The target is a lipocalin-like domain-containing protein from Flavobacteriaceae.

Target sequence: MKNIKYLLLILTSLFILNSCSNDSDEQNCPENEIATMKINGEEKQFVVSGWGINLDNDGTGHTLDIQLTVGVFSPQQDSYSVTLKMPYKKVGDNIMEEINYLRVEGTTSTEGDFLQSELQSKVTVNKNNCISATFSGTAILEGNEVTISDGNLQHIYAEPF

Starting minibinder sequence: DEEEGVKSFKEALTEVVKNFSPEKAKEIIEELAEEFMKNHNPKEGKEIFKIFKEFRKELDEKQ

Structure prediction before any mutation:
């Protein structure tokens, strides 16, 4: 008699039962990872290359920084680093504080910051193990208009922090 | 604008370019850049990115 199927079903059920309890939260980690945005209308696929927290200046909370990159190791000329800054473990509308932007094309670069007044954002999940947020904004950086639109980040950190 | 992590990265790349062939140096500096950009210091990540692109460009021009 093949009882291994029933053992696997039991083990699976135990995992499902253990993982389905959400005691008080409305924040669920995303099922799929996404890191995309349009820069001046051109859609780009990013990777999450770095994340971390810093203690706020008043010592009461932390600021989360997430670095998104594309083209870093490519022989192509267009390389981008976009770092999102927001309060750690907080959700809400327009709480993204800053986006640090860098574009490198050969020896030429454009860099600067999108200030909070230049951004729109919605952070829906912000936990020690995952993040979900959308964002957009327009800034003048070194005399050039840069528009970020359709920013979408859904990521599960490799290690909770 | 230079922090200790960024300074250490630049010093490491300088030594790699000095001691390895251009082809091997490109491989090593990519690995170093990836490690230095990962986790726990994303504020330095933009500077790491810029330094890497500068060194990589110099190596490409020497070939």
């Amino acid at each position: 008699m093949k009882n291994i199927k029933y053992l696997l079903l039991i083990l699976t059920s135990l995992f499902i039962l253990n993982s389905c309890s959400n005691d008080s939260d409305e924040q669920n980690c995303p099922e799929n990872e996404i890191a995309t945005m349009k820069i001046n209308g051109e859609e780009k696929q990013f990777v999450v290359s770095g994340w971390g927290i810093n203690l706020d200046n008043d010592g009461t909370g932390h600021t989360l920084d997430i670095q998104l990159t594309v083209g870093v190791f490519s022989p192509q000329q267009d390389s981008y680093s976009v770092t999102l800054k927001m309060p750690y473990k907080k959700v809400g509308d327009n709480i993204m504080e800053e986006i640090n932007y860098l574009r490198v094309e050969g020896t030429t670069s454009t860099e600067g910051d999108f200030l909070q007044s230049e951004l729109q954002s919605k952070v829906t999940v912000n936990k020690n193990n995952c993040i979900s947020a959308t964002f957009s904004g327009t800034a003048i950086l070194e005399g050039n208009e840069v528009t970020i639109s359709d920013g979408n980040l859904q990521h599960i950190y490799a290690e909770p922090f | 604008d230079e922090e200790e992590g960024v300074k250490s990265f630049k010093e490491a790349l300088t030594e790699v370019v000095k001691n390895f062939s251009p082809e091997k140096a490109k491989e090593i500096i990519e690995e170093l850049a990836e490690e230095f950009m990962k986790n726990h210091n994303p504020k330095e990540g933009k500077e790491i990115f810029k330094i890497f692109k500068e060194f990589r460009k110099e190596l490409d021009e020497k070939q």

All structures and binding effects described here were predicted by computation, and none was measured.

## Variant 1: along helix 3

Lys53Val/Glu54Ile/Lys57Tyr/Glu58Lys, all in the binder's helix 3, made the design more likely to bind, by the model. The starting design could not be placed reliably on the target. Now Val53 lay against target Ser79 and Val104, Ile54 against Val104 and Thr107, Tyr57 against Gly106 and Thr107, and Lys58 against Thr107. Replacing charged side chains with hydrophobic ones probably suited this uncharged patch, though no single change could be credited. This variant became the reference, the design on which further changes were made.

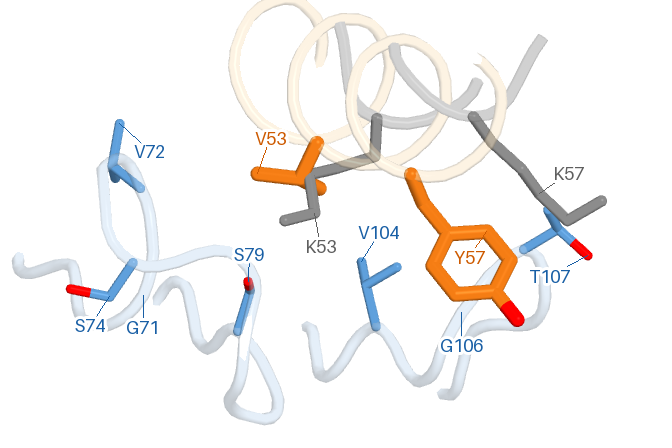
Lys53Val and Lys57Tyr, with old side chains in gray and new ones in orange, beside target Ser79, Val104, Gly106 and Thr107 in blue. In every panel, a dashed line is a polar contact in that particular model; some don't hold up in repeat predictions, and the text doesn't count them.

## Variant 2: position 50

With Lys50Tyr in helix 3, computed binding fell sharply. The lysine had rested on target Leu102 and formed a salt bridge with Glu111, whereas the tyrosine variant had no dependable binding mode. Tyrosine offers a nonpolar surface but no positive charge, so losing the salt bridge was a plausible cause. Lys50 stayed.

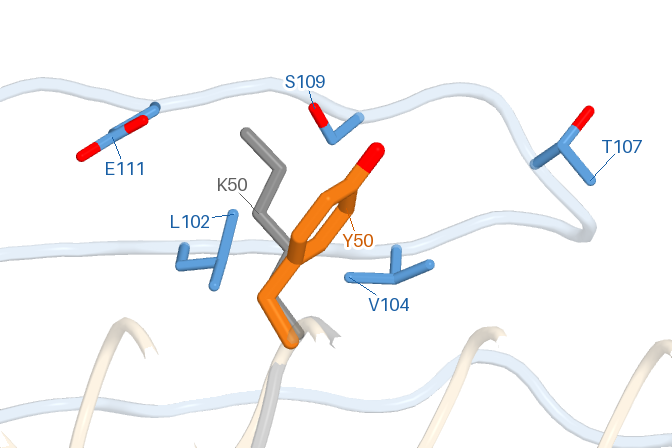
Lys50Tyr with target Leu102, Ser109 and Glu111.

## Variant 3: position 26

Lys26Met, in helix 2, was predicted to bind more tightly and was carried forward. Neither side chain made a lasting contact with the target. Elsewhere, binder Phe49 gained packing against target Val70, but the contacts did not show how position 26 produced the improvement.

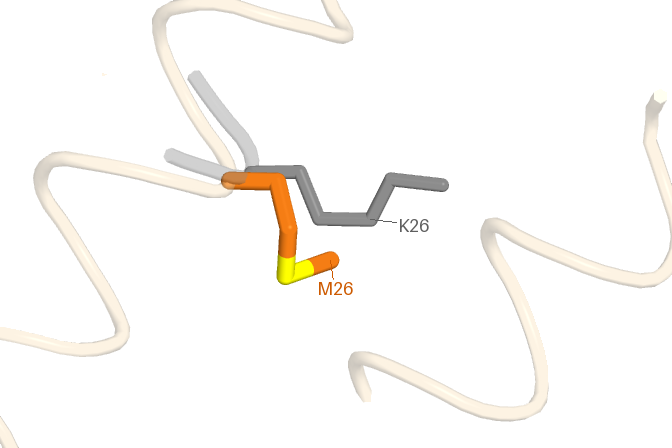
Lys26Met, with no target residue near enough to be drawn.

## Variant 4: across helices 2 and 3

The combination Glu34Asp/Pro42Leu/Lys46Arg/Lys50His was far less likely to bind, by the model, and was dropped. In the reference, Glu34 lay against target Phe73 and Pro42 against Asp65. Binder Lys46 and Lys50 both touched target Leu102 and paired with Glu111, with Lys46 also reaching Asn100 and Lys50 hydrogen bonding to Ser109. The variant could not be positioned with confidence. A mostly neutral histidine at 50 may have removed a needed charge, but the other changes could also have contributed.

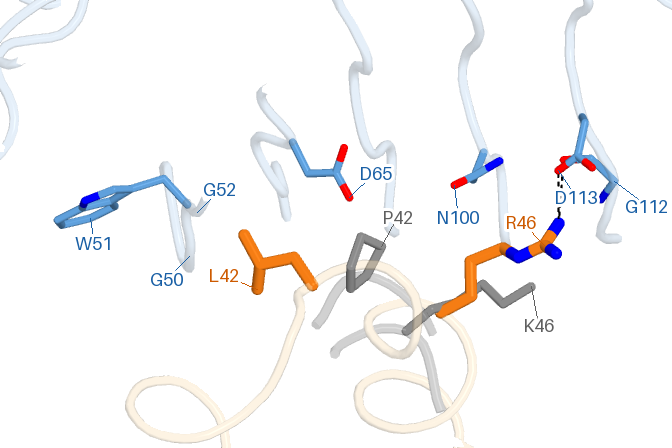
Lys46Arg and Pro42Leu with target Trp51, Asp65 and Asn100.

## Variant 5: position 53

Val53Ala shortened a helix 3 side chain, and the design was predicted to bind much more weakly. Valine had reached both Ser79 and Val104 on the target's strands, while alanine reached only Val104. Binder Met37 also lost target Val72, and Phe49 lost Val70 and Leu102. Valine's branched bulk probably helped seat the helix against the sheet, and it was retained.

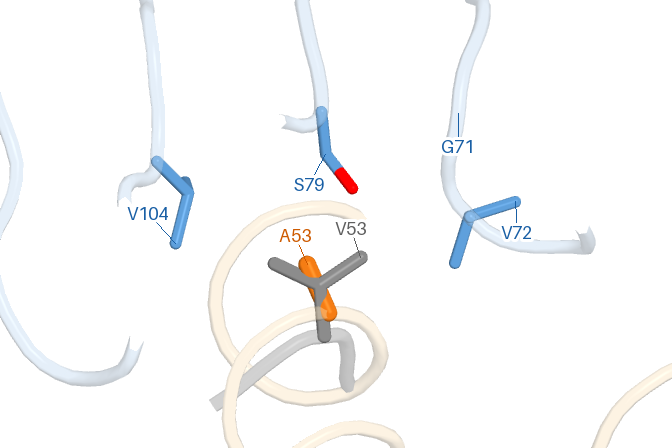
Val53Ala among target Gly71, Val72, Ser79 and Val104.

## Variant 6: positions 50 and 52

Computed binding dropped steeply with Lys50Thr/Phe52Asp, so the reference stood. Lys50 had engaged target Leu102, Ser109 and Glu111, and Phe52 had covered the target's loop residue Val72. No reliable complex emerged after the changes. Threonine cannot form a salt bridge, and aspartate is a poor partner for a valine, so either or both could have been responsible.

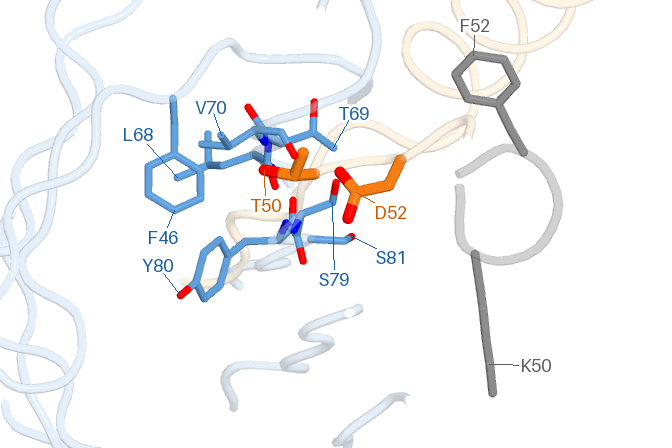
Lys50Thr/Phe52Asp, overlaid on the earlier design's pose, with target Thr69, Val70, Ser79, Tyr80 and Ser81.

## Variant 7: positions 38 and 44

Lys38Ala/Glu44Val, in helices 2 and 3 respectively, raised computed binding and gave the new reference. Lys38 had only grazed target Ser49, Gly50 and Trp51, whereas the backbone of Ala38 hydrogen bonded to that of Ser49. Binder Pro42 gained packing against target Trp51 and Gln67, although Met37 lost Val72 and Phe49 lost Leu102. Position 44 had no consistent contact before or after. The smaller residue at 38 may have let the helix approach the target strand, but the changes were not tested separately.

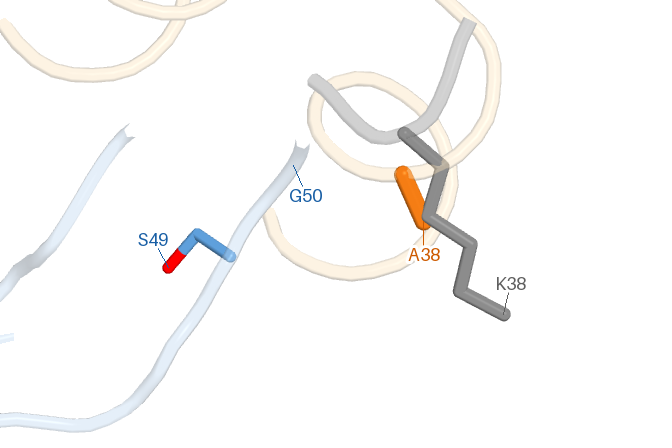
Lys38Ala beside target Ser49 and Gly50.

## Variant 8: position 46

Lys46Gly left the binder much less likely to bind, by the model. The lysine had lain across target Leu102 and made a salt bridge to Glu111. Glycine only brushed target Gln67 and Leu102, and binder Pro42 lost its contact with Gln67. Beyond the missing packing and charge, glycine's flexibility may have destabilized helix 3. The change was discarded.

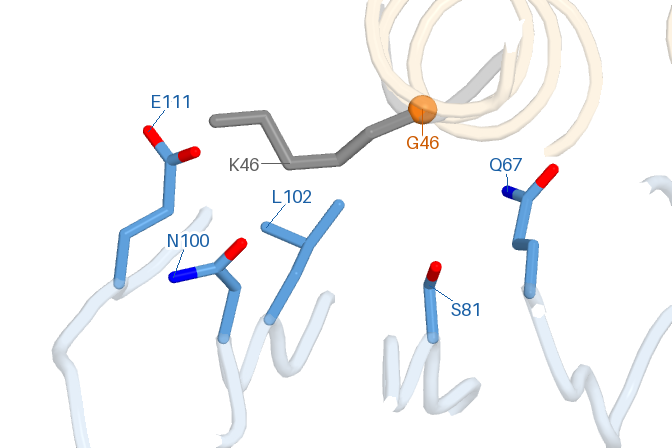
Lys46Gly with target Gln67, Leu102 and Glu111.

## Variant 9: helix 2 and position 49

Glu30Gly/Glu34Asp/Met37Arg/Phe49Trp was predicted to bind far more weakly and was not kept. In the reference, both glutamates touched target Phe73, Met37 touched Ser49, and binder Phe49 sat among target Thr69, Val72, Ser79, Tyr80 and Ser81. The variant had no well-defined placement. Tryptophan may have been too large for that site, or glycine may have loosened helix 2, but the effects could not be separated.

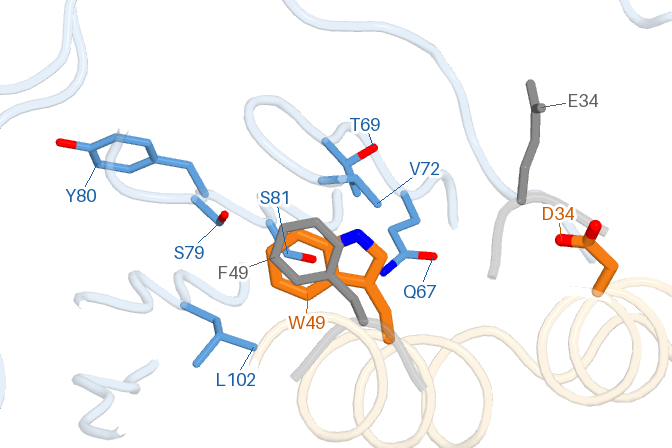
Phe49Trp and Glu34Asp with target Thr69, Val72, Ser79, Tyr80 and Ser81.

## Variant 10: position 24

Computed binding went up with Lys24Glu, a charge reversal in helix 2, and this variant became the reference. Neither residue touched the target consistently, so the contacts did not explain the gain. An effect on helix stability or overall charge was possible.

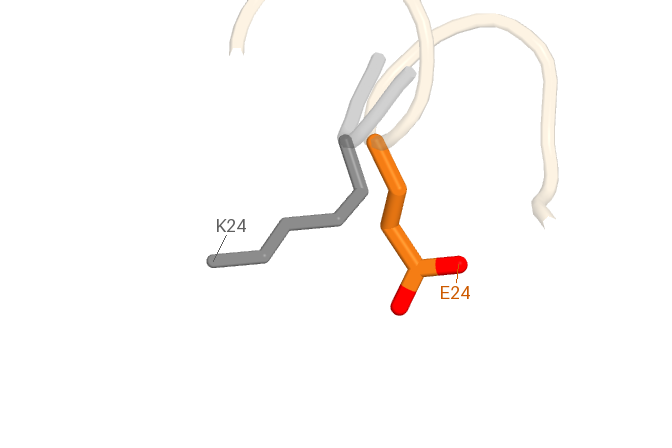
Lys24Glu, with no target residue within drawing range.

## Variant 11: position 34

Glu34Lys, also in helix 2, was predicted to bind more weakly. Lysine lay against target Phe73 as glutamate had, and binder Phe49 even regained target Leu102, so lost packing did not account for the decline. The negative charge may have been useful within the binder itself. Glu34 was kept.

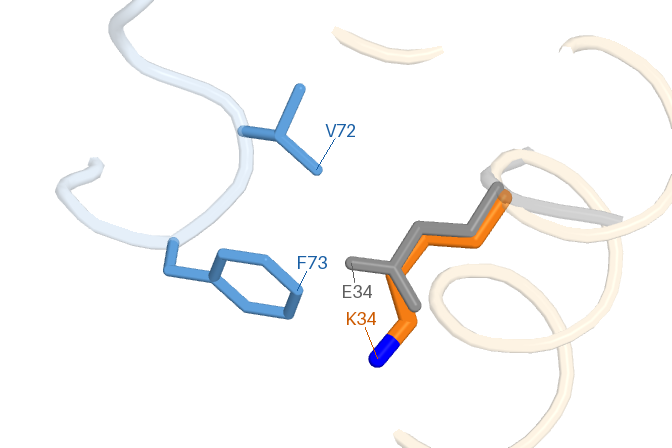
Glu34Lys next to target Val72 and Phe73.

## Variant 12: positions 21 and 34

Ser21Pro/Glu34Lys paired the same reversal with a change in a binder loop, and computed binding again fell below the reference. Position 21 had no stable target contact as serine or proline, and Lys34 still touched target Phe73. The proline apparently did not offset the cost of Lys34, and neither was adopted.

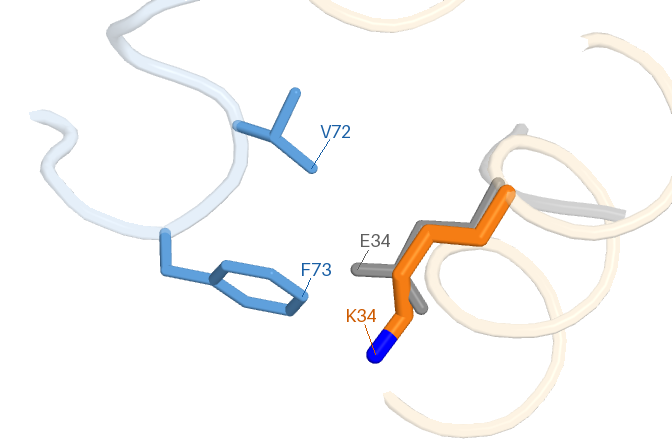
The Glu34Lys change of this pair, with target Val72 and Phe73.

## Variant 13: position 50 again

Lys50Arg left computed binding essentially unchanged, and the reference kept its lysine. Arginine preserved the packing against target Leu102 and the salt bridge to Glu111, and added a hydrogen bond to Ser109 without evident benefit. Set beside the variants carrying tyrosine, histidine or threonine here, this suggested that the position needed a long, positively charged side chain.

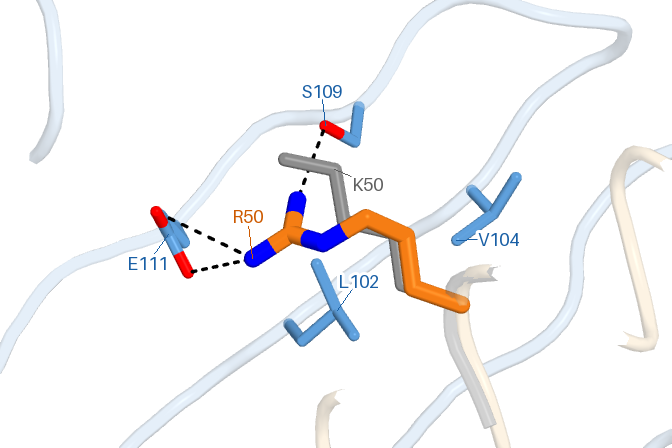
Lys50Arg with target Leu102, Val104, Ser109 and Glu111.

## Variant 14: position 30

By the model, Glu30Trp in helix 2 made binding far less likely. Glutamate had touched target Phe73, and tryptophan covered Val72 as well. Binder Arg56 gained packing against target Val72 and a hydrogen bond to Ser79, and Asp60 reached Pro75, while Glu34 lost Phe73. The bulky ring may have forced a less favorable fit around this target loop, despite the added contacts. It was not retained.

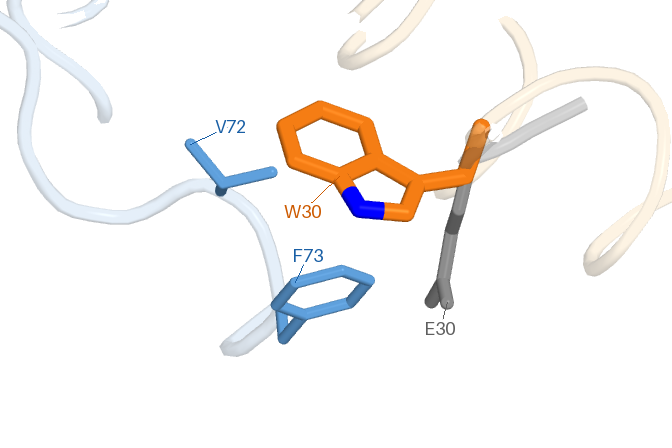
Glu30Trp beside target Val72 and Phe73, with the old binder superimposed on the new pose.

## Variant 15: positions 39 and 43

Asn39Lys/Lys43Asp was predicted to bind about as tightly as the reference, which stayed in place. Neither original residue had a persistent target contact, nor did the new Lys39. Asp43, in helix 3, formed a salt bridge with target Lys85 but also sat near the like charge of target Asp65, so attraction and repulsion may have cancelled. Binder Phe49 also picked up target Leu102.

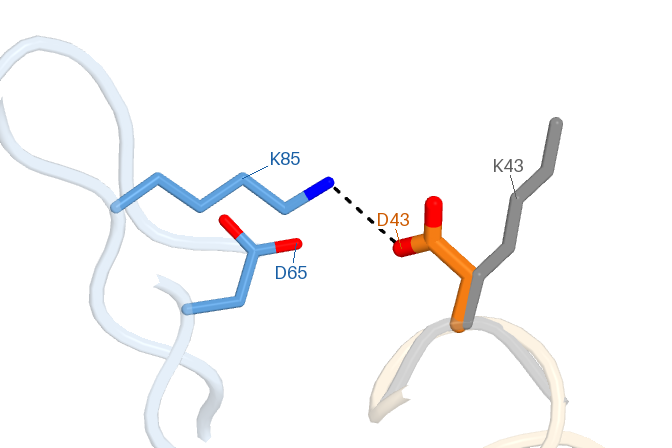
Lys43Asp with target Asp65 and Lys85.

## Variant 16: position 34 again

Glu34Phe brought a large fall in computed binding and was set aside. Phenylalanine kept the glutamate's contact with target Phe73 and extended to Val47 and Ser49, while binder Lys46 gained a hydrogen bond to target Asn100. These contacts gave no reason for the loss. As with lysine here, touching Phe73 was evidently not enough to replace glutamate.

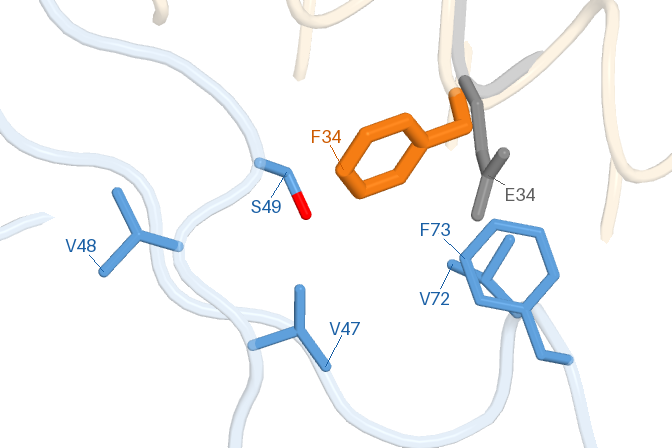
Glu34Phe among target Val47, Ser49, Val72 and Phe73.

## Variant 17: position 57

With Tyr57Leu in helix 3, the design was predicted to bind much more weakly. Leucine still met target Gly106 and Thr107, but binder Ile54 lost Val104 and Thr107, and Lys58 lost Thr107. The broad, flat tyrosine ring probably held this stretch of helix against the target loop in a way leucine could not. Tyr57 remained.

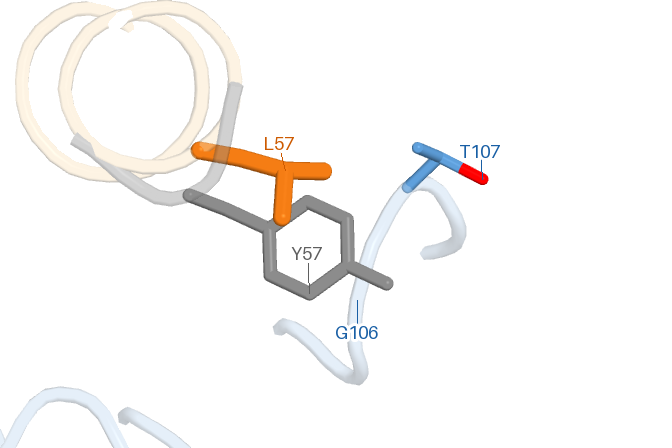
Tyr57Leu beside target Gly106 and Thr107.

## Variant 18: position 56

Arg56Met, in helix 3, made no appreciable difference to computed binding and was not carried forward. Arginine had hydrogen bonded to the backbone of target Gly71 and Val72, whereas methionine leaned on Phe73. Binder Val53 gained target Phe73 and Asp60 gained Pro75, while Glu30 and Glu34 lost Phe73 and Phe49 lost Val72. New hydrophobic packing on this loop may have roughly repaid what was given up.

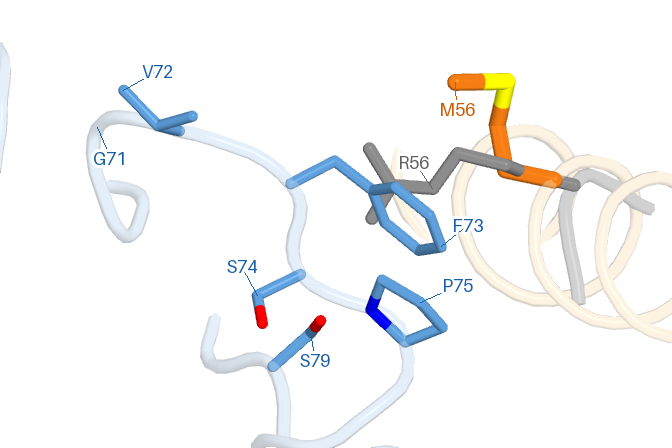
Arg56Met with target Gly71, Val72, Phe73 and Pro75.

## Variant 19: position 46 again

Lys46His was less likely to bind, by the model, and the lysine was kept. Histidine maintained the packing against target Leu102 but replaced the salt bridge to Glu111 with a hydrogen bond. Binder Glu30 gained target Val72 and Phe49 gained Leu102, while Ile54 lost Val104. The decline was milder than with glycine, suggesting that both packing and charge counted here.

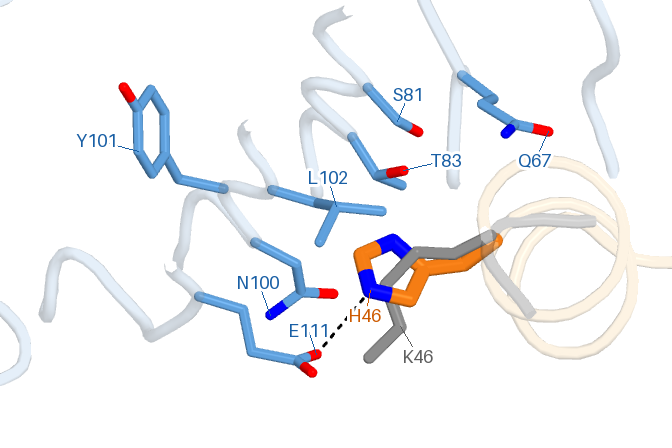
Lys46His with target Gln67, Asn100, Leu102 and Glu111.

## The final design and the target's preferences

The best design overall was variant 10, which carried Lys24Glu/Lys26Met/Lys38Ala/Glu44Val/Lys53Val/Glu54Ile/Lys57Tyr/Glu58Lys. By the model, it was far more likely to bind than the starting design, and its interface was predicted with confidence.

Final sequence: DEEEGVKSFKEALTEVVKNFSPEEAMEIIEELAEEFMANHNPKVGKEIFKIFVIFRYKLDEKQ

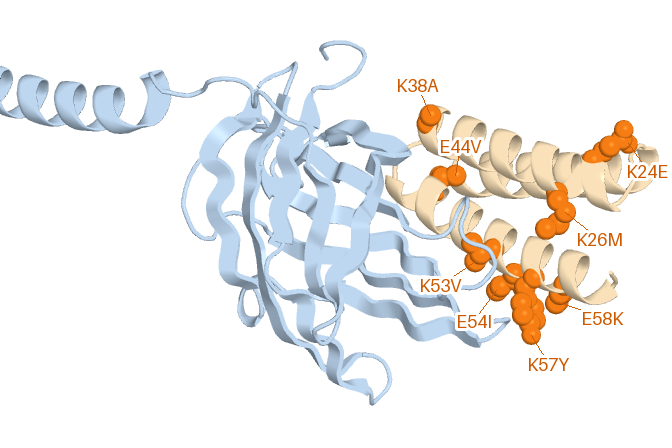
The whole final complex, with the target in pale blue, the binder in pale orange and side chains that differ from the start as orange spheres.

The predictions favored an interface carried mainly by binder helix 3, lying across the target's strands. They called for long, positive side chains that could cross target Leu102 and pair with Glu111: lysine at binder position 46, and lysine or arginine at 50. They preferred valine to alanine at 53, against target Ser79 and Val104, and tyrosine to leucine at 57, against Gly106 and Thr107. Binder Phe49, Phe52 and Ile54 completed the hydrophobic face, though none was tested alone. Position 56 accepted either arginine's hydrogen bonds or methionine's packing.

In binder helix 2, the predictions favored keeping Glu30 and Glu34 beside target Phe73. Ala38, whose backbone bonded to target Ser49, was favored jointly with Val44 in helix 3, and Glu24 and Met26 helped without stable contacts of their own. The changes to avoid, by the model, were removing the positive charge at 46 or 50, shrinking 53 or 57, reversing the charge at 34, and placing large aromatic residues at 30 or 34, even though those rings touched more of the target.